Researcher: What surface of the target does this antibody Fv cover?

Modeller: A patch of helices and loops, rich in charged side chains, on the UPF0111 protein PH0637 from Pyrococcus horikoshii. All structures and outcomes here come from computation, not experiment.

Researcher: The target sequence is: MIKMQVWKKLFAKSPFKPLIRHAEVVVQTVETLEKALDSWARGDYENMKEYAKKVDDLEDIADKIKSELRDSITSKLLMPVQRTDILEYLHMQDKIADAAEDTAKWLLIKRNLDSIPNDIKDIILKMGKESIKAAKLVYEAIKQLDNVLESGFAEKEIKKEYKIIKQIEEVESKIDGLDSKLMEIVFTSELDWKDGLYILNIARTLSNISDKAKDTAERIRVLMNK

The starting design, numbered sequentially along each chain, is: VH: QVQLVQSGAEVKKPGASVKVSCETSGYTFTRYYISWVRQAPGHGLEWMGWISAYNGRTNYAQKLQGRVTMTTDTSTSTAYMELRSLRSDDTAVYYCARTSYLPGDYVRFDYWGQGTLVTVSS VL: DIQMTQSPSSVSASVGDRVTITCRASQGISSYLAWFQHKPGKAPKLLIYKASTLESGVPSRFSGSGSGTDFTLTISSLQPEDFATYYCQQYNTFPYTFGQGTRLEIK

Backbone model:
């Protein structure tokens, strides 16, 4: 809190700008995943495959940005901000992109989706939309943390930050509800067991996107309370 | 002006095969499925299966598995349904239907062929 | 396979009447249900898809409702051209099955 104010005066730049740059790529990654999911649900394997490749490329970019930031922080011993807190945030935020790539990898496994009931596809698409919303809220949260610093930790700006964090928690809770509904359908229908495993693994990777978004939001709480 | 025009009525003996054609026009053939549906006299509609005009993938009703083959010819925008080892209870009007497919939202059987009567009698 | 059961099997009605046809699925199909009109010697005609969405060019006197297992087709004011057989079809789970039909006749 006080250290961040002194940092700003001495260095003229927010320590959060690189994290915002990384978050932009994470958002692009999950937005591309949504396009892959839409193509997947339509049975359009070739377009889904192209979007899944783009998800992989964007995750690679996010990973490279993370590595550059990690190396820069490690090689600069004069950093006045707690290095561990920045690295922990970056780690959680990067896990959002990793989970999106995991989802894309699962989508590629099955070329013919005719055996998958449409209500299951609908729930997966809803989970995807909510997961993307969670990732976008993380982007807004890290941008708002920059505003909190710029304002000198004004109560008004801190309240805005907590509101965003609460929205992330609400989205995660909604995804838990969708996952429970999906689990019930999978285990109470006459779905082939391989299709069931396939669907539940997709759902797990989508839930992981929102779980990591929630974890990232908790790191913002830590950064604010210093 | 989407149209599906089917081949003419056929009379067959038990044990024979029939191949019904469905020539399409007025839309991009490779972007849709073609479903096949039949109606026996005095009975309701029965979905037989479908074929993707994009990649030729098929899915058949279990009752007909092993006796039915669905194919497409993208150069003529035509779908085909062949039913083998015909029995008297295969007597029906056979329809092709364009299937607009958006899983997770809707599947629309929006345009249908005129029907093809296949009669199986000794 | 998902069984689709329509009620009634037939109905006699007069022009101007309100007619209601029901369709029940043997297991949940969410809203993945279509309604078709079928007249002798003609192809089936799509009326409604996704339980309640009216197909383009279909008169607004037709409406659909329901989700899960119980669905309804309603004709608010019957017209002479509406005498036909009506089918529901689920398209949630392969194979996509039809109801047995409801025959709507002139009283």

How do they meet?

Modeller: Binder residues carry VH or VL, and the rest are the target's. In CDR-L3, VL Tyr91 hydrogen-bonds to Asn118, and VL Asn92 to Asn118 and Asp119. CDR-H3 lies against Ala41, Arg42 and Lys121, while CDR-H2 reaches Asn112 and Asp114.

Researcher: What comes of the first trial, VH Tyr33→Gly, VH Thr99→Glu and VH Arg108→Tyr?

Modeller: It underperforms the start in silico. VH Tyr33, in CDR-H1, only grazes Asp114, and glycine loses that touch. Neither CDR-H3 position holds the target before or after. VL Phe94 settles against Asp114 while VH Leu102 leaves Arg42, but no single swap can be blamed.

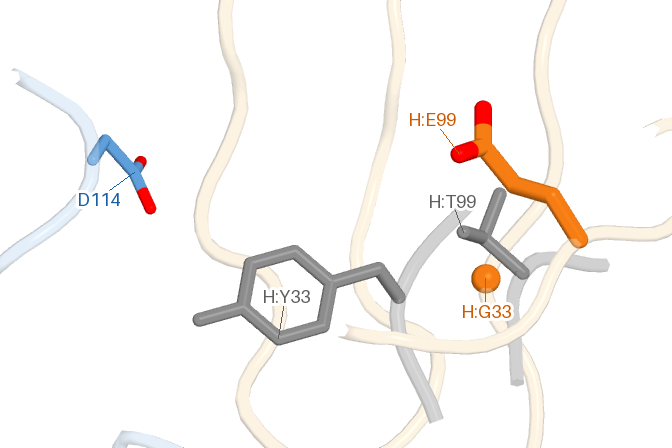
VH Tyr33→Gly and VH Thr99→Glu with Asp114, showing old side chains in gray, new ones in orange and target residues in blue. Dashes in these pictures mark polar contacts in a single prediction; the discussion ignores those that don't recur across predictions.

Researcher: And VH Tyr33→Gly with VL Phe94→Trp?

Modeller: Predicted binding is slightly weaker. Where phenylalanine brushes Asp114, the larger CDR-L3 tryptophan rests against it and hydrogen-bonds to its backbone. However, VH Pro103 loses Lys121, which may offset the gain.

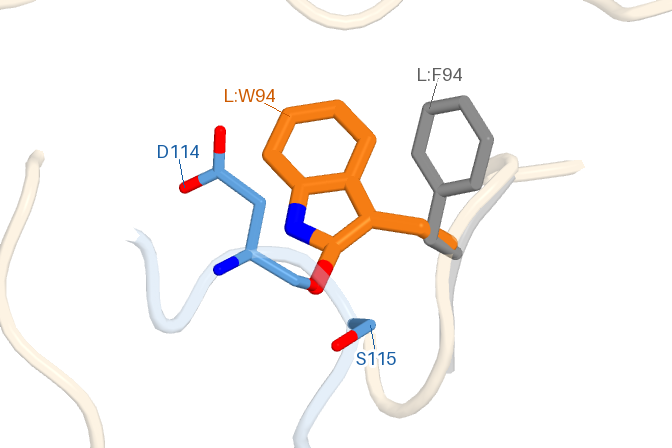
VL Phe94→Trp with target Asp114 and Ser115.

Researcher: What about VH Trp50→His, VH Gly104→Glu and VL Tyr32→Thr?

Modeller: It scores level with the start, which remains the best design so far. The pose shifts, and the CDR-H3 glutamate forms a salt bridge with Lys129, but histidine loses the tryptophan's packing and hydrogen bond at Asp114. Threonine, like tyrosine, sits against Asn118 and Asp119. Gains and losses plausibly cancel.

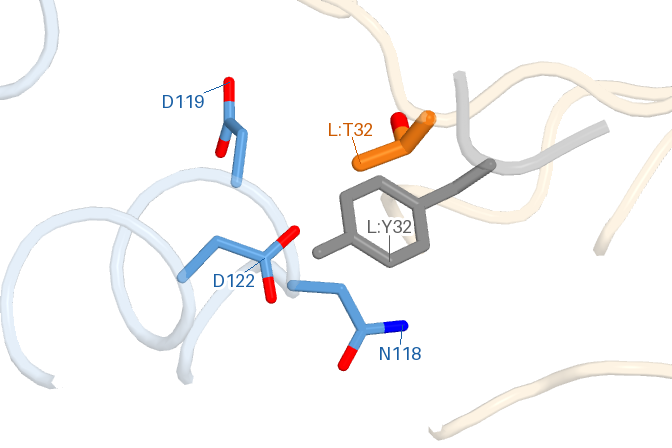
VL Tyr32→Thr with target Asn118, Asp119 and Asp122.

Researcher: How do VH Tyr33→Gly, VH Leu102→Thr and VH Asp105→Thr fare?

Modeller: Computed binding goes up, and all three swaps carry forward. VH Thr102 gives up leucine's contact with Arg42, while VH Thr105 just reaches Asp122. VL Ser30 gains a hydrogen bond to Asp119, VL Tyr32 meets Asp122 and VL Phe94 meets Asp114, though some VH packing is lost. Removing a negative charge near Asp122 could help in this setting, but no swap is isolated.

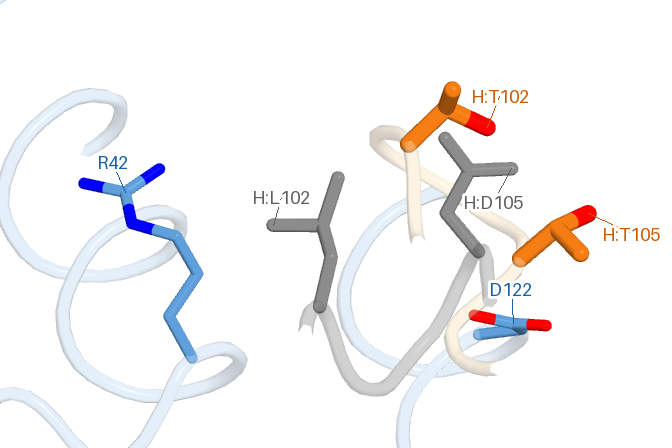
VH Asp105→Thr and VH Leu102→Thr with target Arg42 and Asp122.

Researcher: From there, what do VH Thr102→Leu and VH Tyr106→Trp do?

Modeller: The pair is predicted to bind worse. Unlike tyrosine, the CDR-H3 tryptophan lies against Ala41, Asn118, Lys121, Asp122 and Leu125 and hydrogen-bonds to Asp122. Leucine only skims Arg42. The cost may lie in polar contacts lost elsewhere: VH Tyr54 to Asp44, VH Arg57 to Asp114 and VL Tyr96 to Asn118.

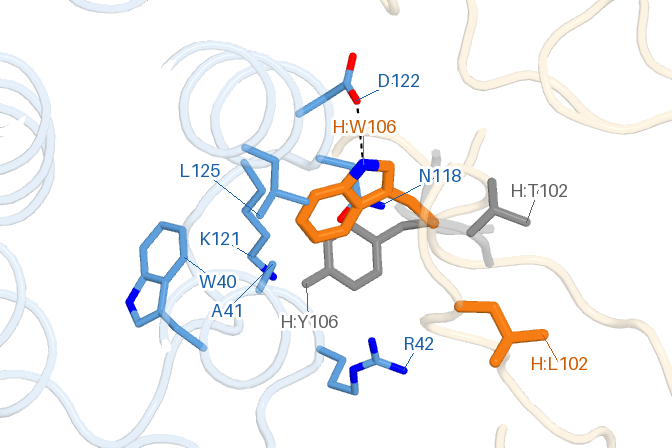
VH Tyr106→Trp and VH Thr102→Leu with target Ala41, Arg42, Asn118, Lys121, Asp122 and Leu125.

Researcher: And VH Tyr101→Trp, VH Thr102→Leu and VH Thr105→Asp?

Modeller: Predicted binding is about the same, so none is kept. Either ring at VH 101 leans on Arg42, and neither leucine nor aspartate holds the target. VH Arg57 gains Asn112 as VL Tyr32 loses Asp122. The two threonines therefore seem dispensable here.

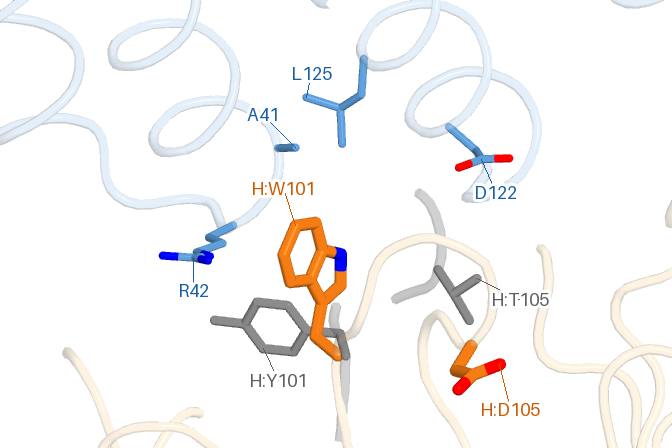
VH Tyr101→Trp and VH Thr105→Asp with target Ala41, Arg42, Asp122 and Leu125.

Researcher: What follows from VH Gly104→Gln with VL Tyr96→Asn?

Modeller: Computed binding goes down. Glutamine loses glycine's light touch on Asp122 and Leu125, and the shorter asparagine loses tyrosine's hydrogen bond to Asn118. The binder shifts, and VL Ser30 no longer bonds to Asp119. Either swap could be responsible.

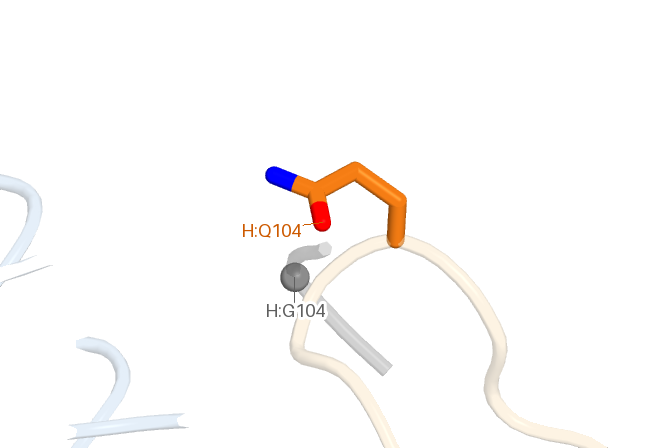
VH Gly104→Gln, with the old binder overlaid on the new pose and no target residue close enough to draw.

Researcher: What does VL Gln27→Lys do alone?

Modeller: It scores about even and is not kept. This CDR-L1 position already touches Glu190, and lysine's positive charge adds a salt bridge. Losing the VL Ser30 bond to Asp119 and the VL Tyr32 contact with Asp122 may balance that.

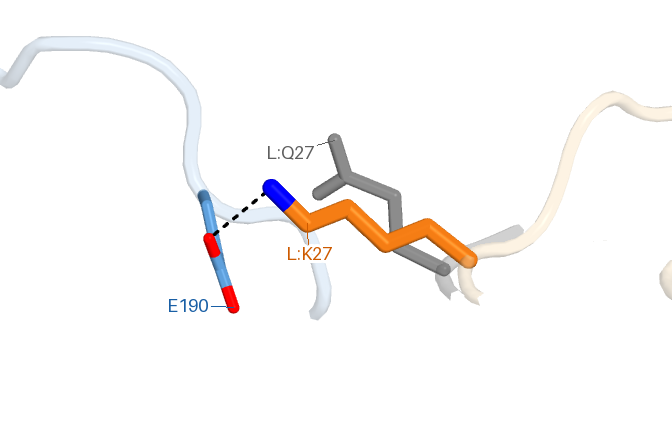
VL Gln27→Lys with target Glu190.

Researcher: How about VH Tyr106→Trp with VL Thr93→Tyr?

Modeller: This outperforms the best design so far in silico, and both swaps stay. Where VH Tyr106 has no lasting contact, tryptophan spreads across Ala41, Asn118, Lys121 and Asp122, its ring NH suited to the hydrogen bond it makes with Asp122. VL Tyr93 rests on Pro117, which threonine hardly reaches; aromatic rings often pair well with proline. The VH Gly104 backbone also bonds to Asp122, though VL Tyr96 releases Asn118. Since the same tryptophan scores lower alongside VH Leu102, its value appears to depend on its partners.

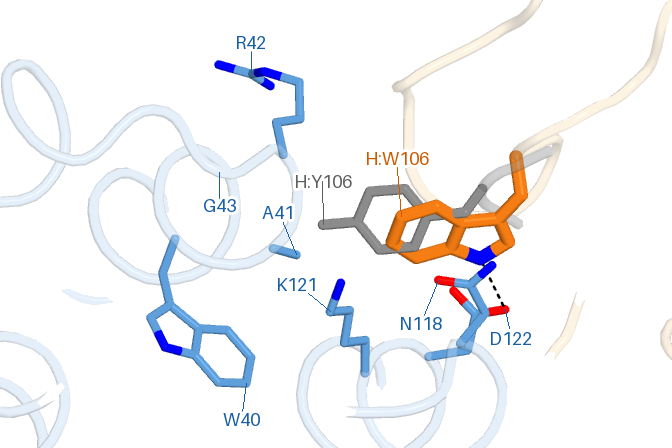
VH Tyr106→Trp with target Ala41, Asn118, Lys121 and Asp122.

Researcher: And VH Gly104→Lys, VL Tyr32→Lys and VL Asn92→Gly?

Modeller: Predicted binding is far weaker. No reliable placement emerges, so the new contacts are unknown. Beforehand, VH Gly104 and VL Tyr32 hydrogen-bond to Asp122, and VL Asn92 to Asn118 and Asp119. Disturbing that network probably costs more than lysines gain near an acidic surface.

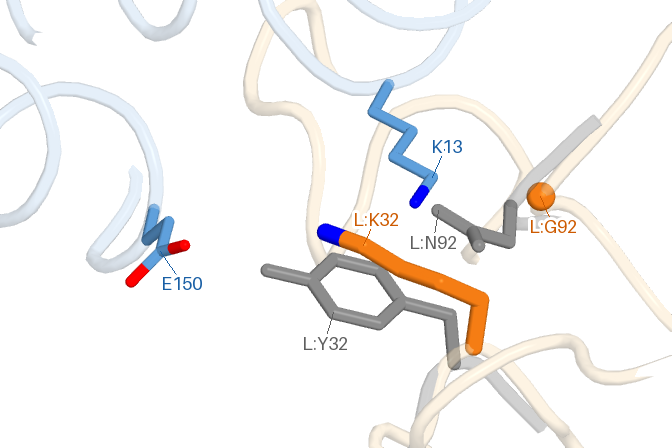
VL Asn92→Gly and VL Tyr32→Lys with target Lys13 and Glu150, the old binder overlaid on the new pose.

Researcher: What happens with VH Arg31→Asp, VH Thr105→Asp and VL Gly28→Arg?

Modeller: Computed binding hardly moves, and nothing is kept. The CDR-L1 arginine makes a salt bridge to Asp119 that glycine cannot, while both VH positions stay disengaged. VH Trp106 loses Ala41 and VL Tyr32 loses its packing against Asp122, perhaps cancelling the gain.

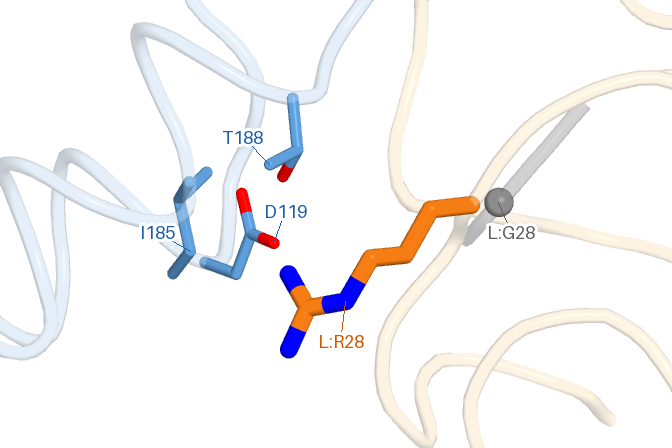
VL Gly28→Arg with target Asp119, Ile185 and Thr188.

Researcher: And VL Gly28→Arg, VL Ser31→Asp and VL Phe94→Tyr?

Modeller: It roughly ties with the best design so far, which stands. VL 28 and VL 31 make no stable contact either way, and tyrosine covers Asp114 as phenylalanine does. VL Tyr96 regains its hydrogen bond to Asn118, while VH Arg57 loses one to Asn112.

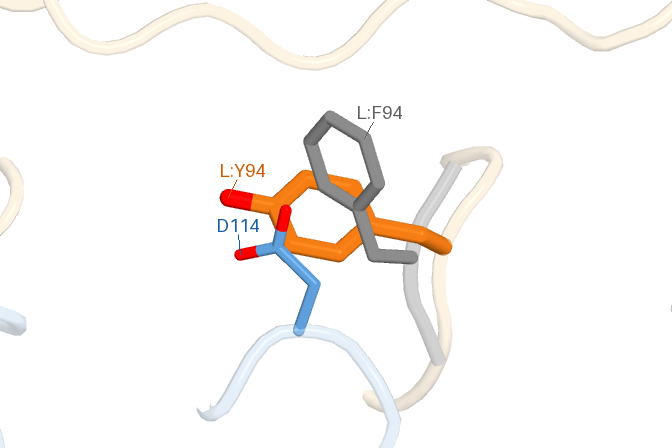
VL Phe94→Tyr with target Asp114.

Researcher: What about VL Gly28→Arg by itself?

Modeller: Predicted binding is essentially unchanged, so it is set aside. Like glycine, arginine finds no steady partner, suggesting its salt bridge is not dependable. The VH Arg57 bond to Asn112 again disappears.

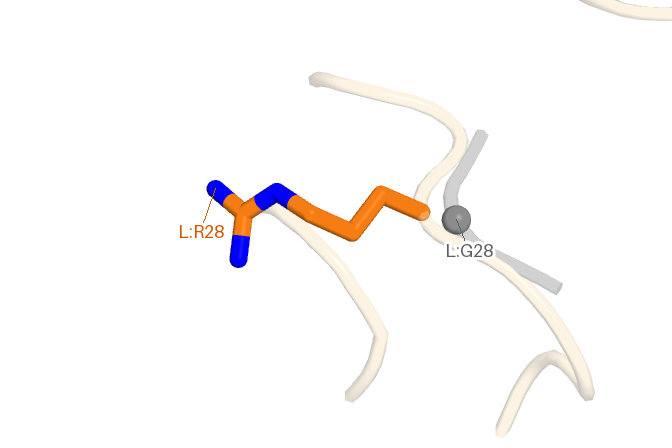
VL Gly28→Arg, with no target residue near enough to draw.

Researcher: And VH Thr105→Asp, VL Gly28→Arg and VL Phe94→Tyr?

Modeller: The combination is predicted to bind better, and all three swaps are kept. VH 105 and VL 28 remain out of steady contact, and VL 94 stays against Asp114. VL Tyr96 gains Asn118 and VH Arg57 loses Asn112, but that exchange also occurs in neutral trials, so the contacts do not explain the improvement.

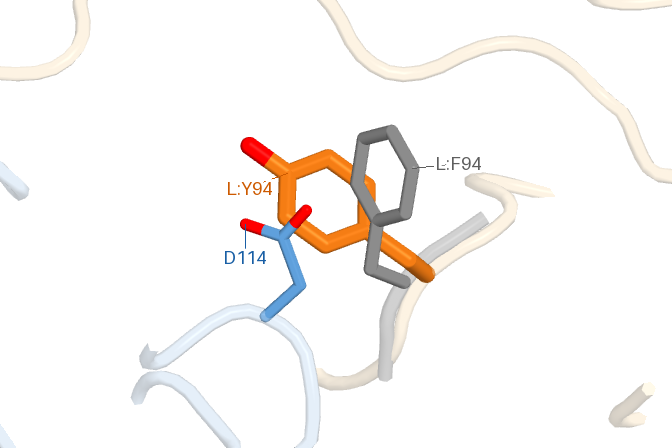
VL Phe94→Tyr with target Asp114.

Researcher: Which design is best overall?

Modeller: That one, which scores far above the start. It carries VH Tyr33→Gly, VH Leu102→Thr, VH Tyr106→Trp, VL Gly28→Arg, VL Thr93→Tyr and VL Phe94→Tyr, with VH Asp105 restored.

Its sequence is: VH: QVQLVQSGAEVKKPGASVKVSCETSGYTFTRYGISWVRQAPGHGLEWMGWISAYNGRTNYAQKLQGRVTMTTDTSTSTAYMELRSLRSDDTAVYYCARTSYTPGDWVRFDYWGQGTLVTVSS VL: DIQMTQSPSSVSASVGDRVTITCRASQRISSYLAWFQHKPGKAPKLLIYKASTLESGVPSRFSGSGSGTDFTLTISSLQPEDFATYYCQQYNYYPYTFGQGTRLEIK

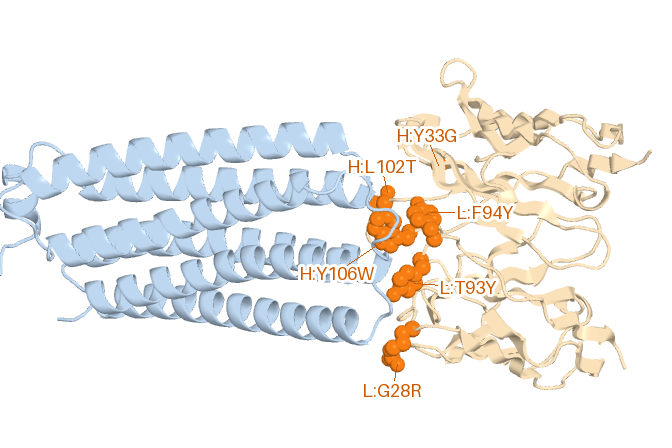
The final complex, with the target pale blue, the binder pale orange and side chains that differ from the start as orange spheres.

Researcher: What does this target want from a binder?

Modeller: The predictions favor aromatic packing and neutral hydrogen-bonding groups along Pro117 to Asp122. VL Asn92, VL Ser30, VL Tyr32, VL Tyr96 and the backbones of VL Tyr91 and VH Gly104 supply hydrogen bonds, while VH Trp106 and VL Tyr93 are favored as a pair. Around that core, Arg42 takes an aromatic ring at VH 101 alongside VH Pro103, and Asp114 takes a ring at VL 94 and a salt bridge from VH Arg57.

Avoid replacing VH Gly104, VL Tyr32 and VL Asn92 together, or VH Gly104 along with VL Tyr96. Do not count on added charge, since the new salt bridges to Lys129, Glu190 and Asp119 all come without a predicted gain.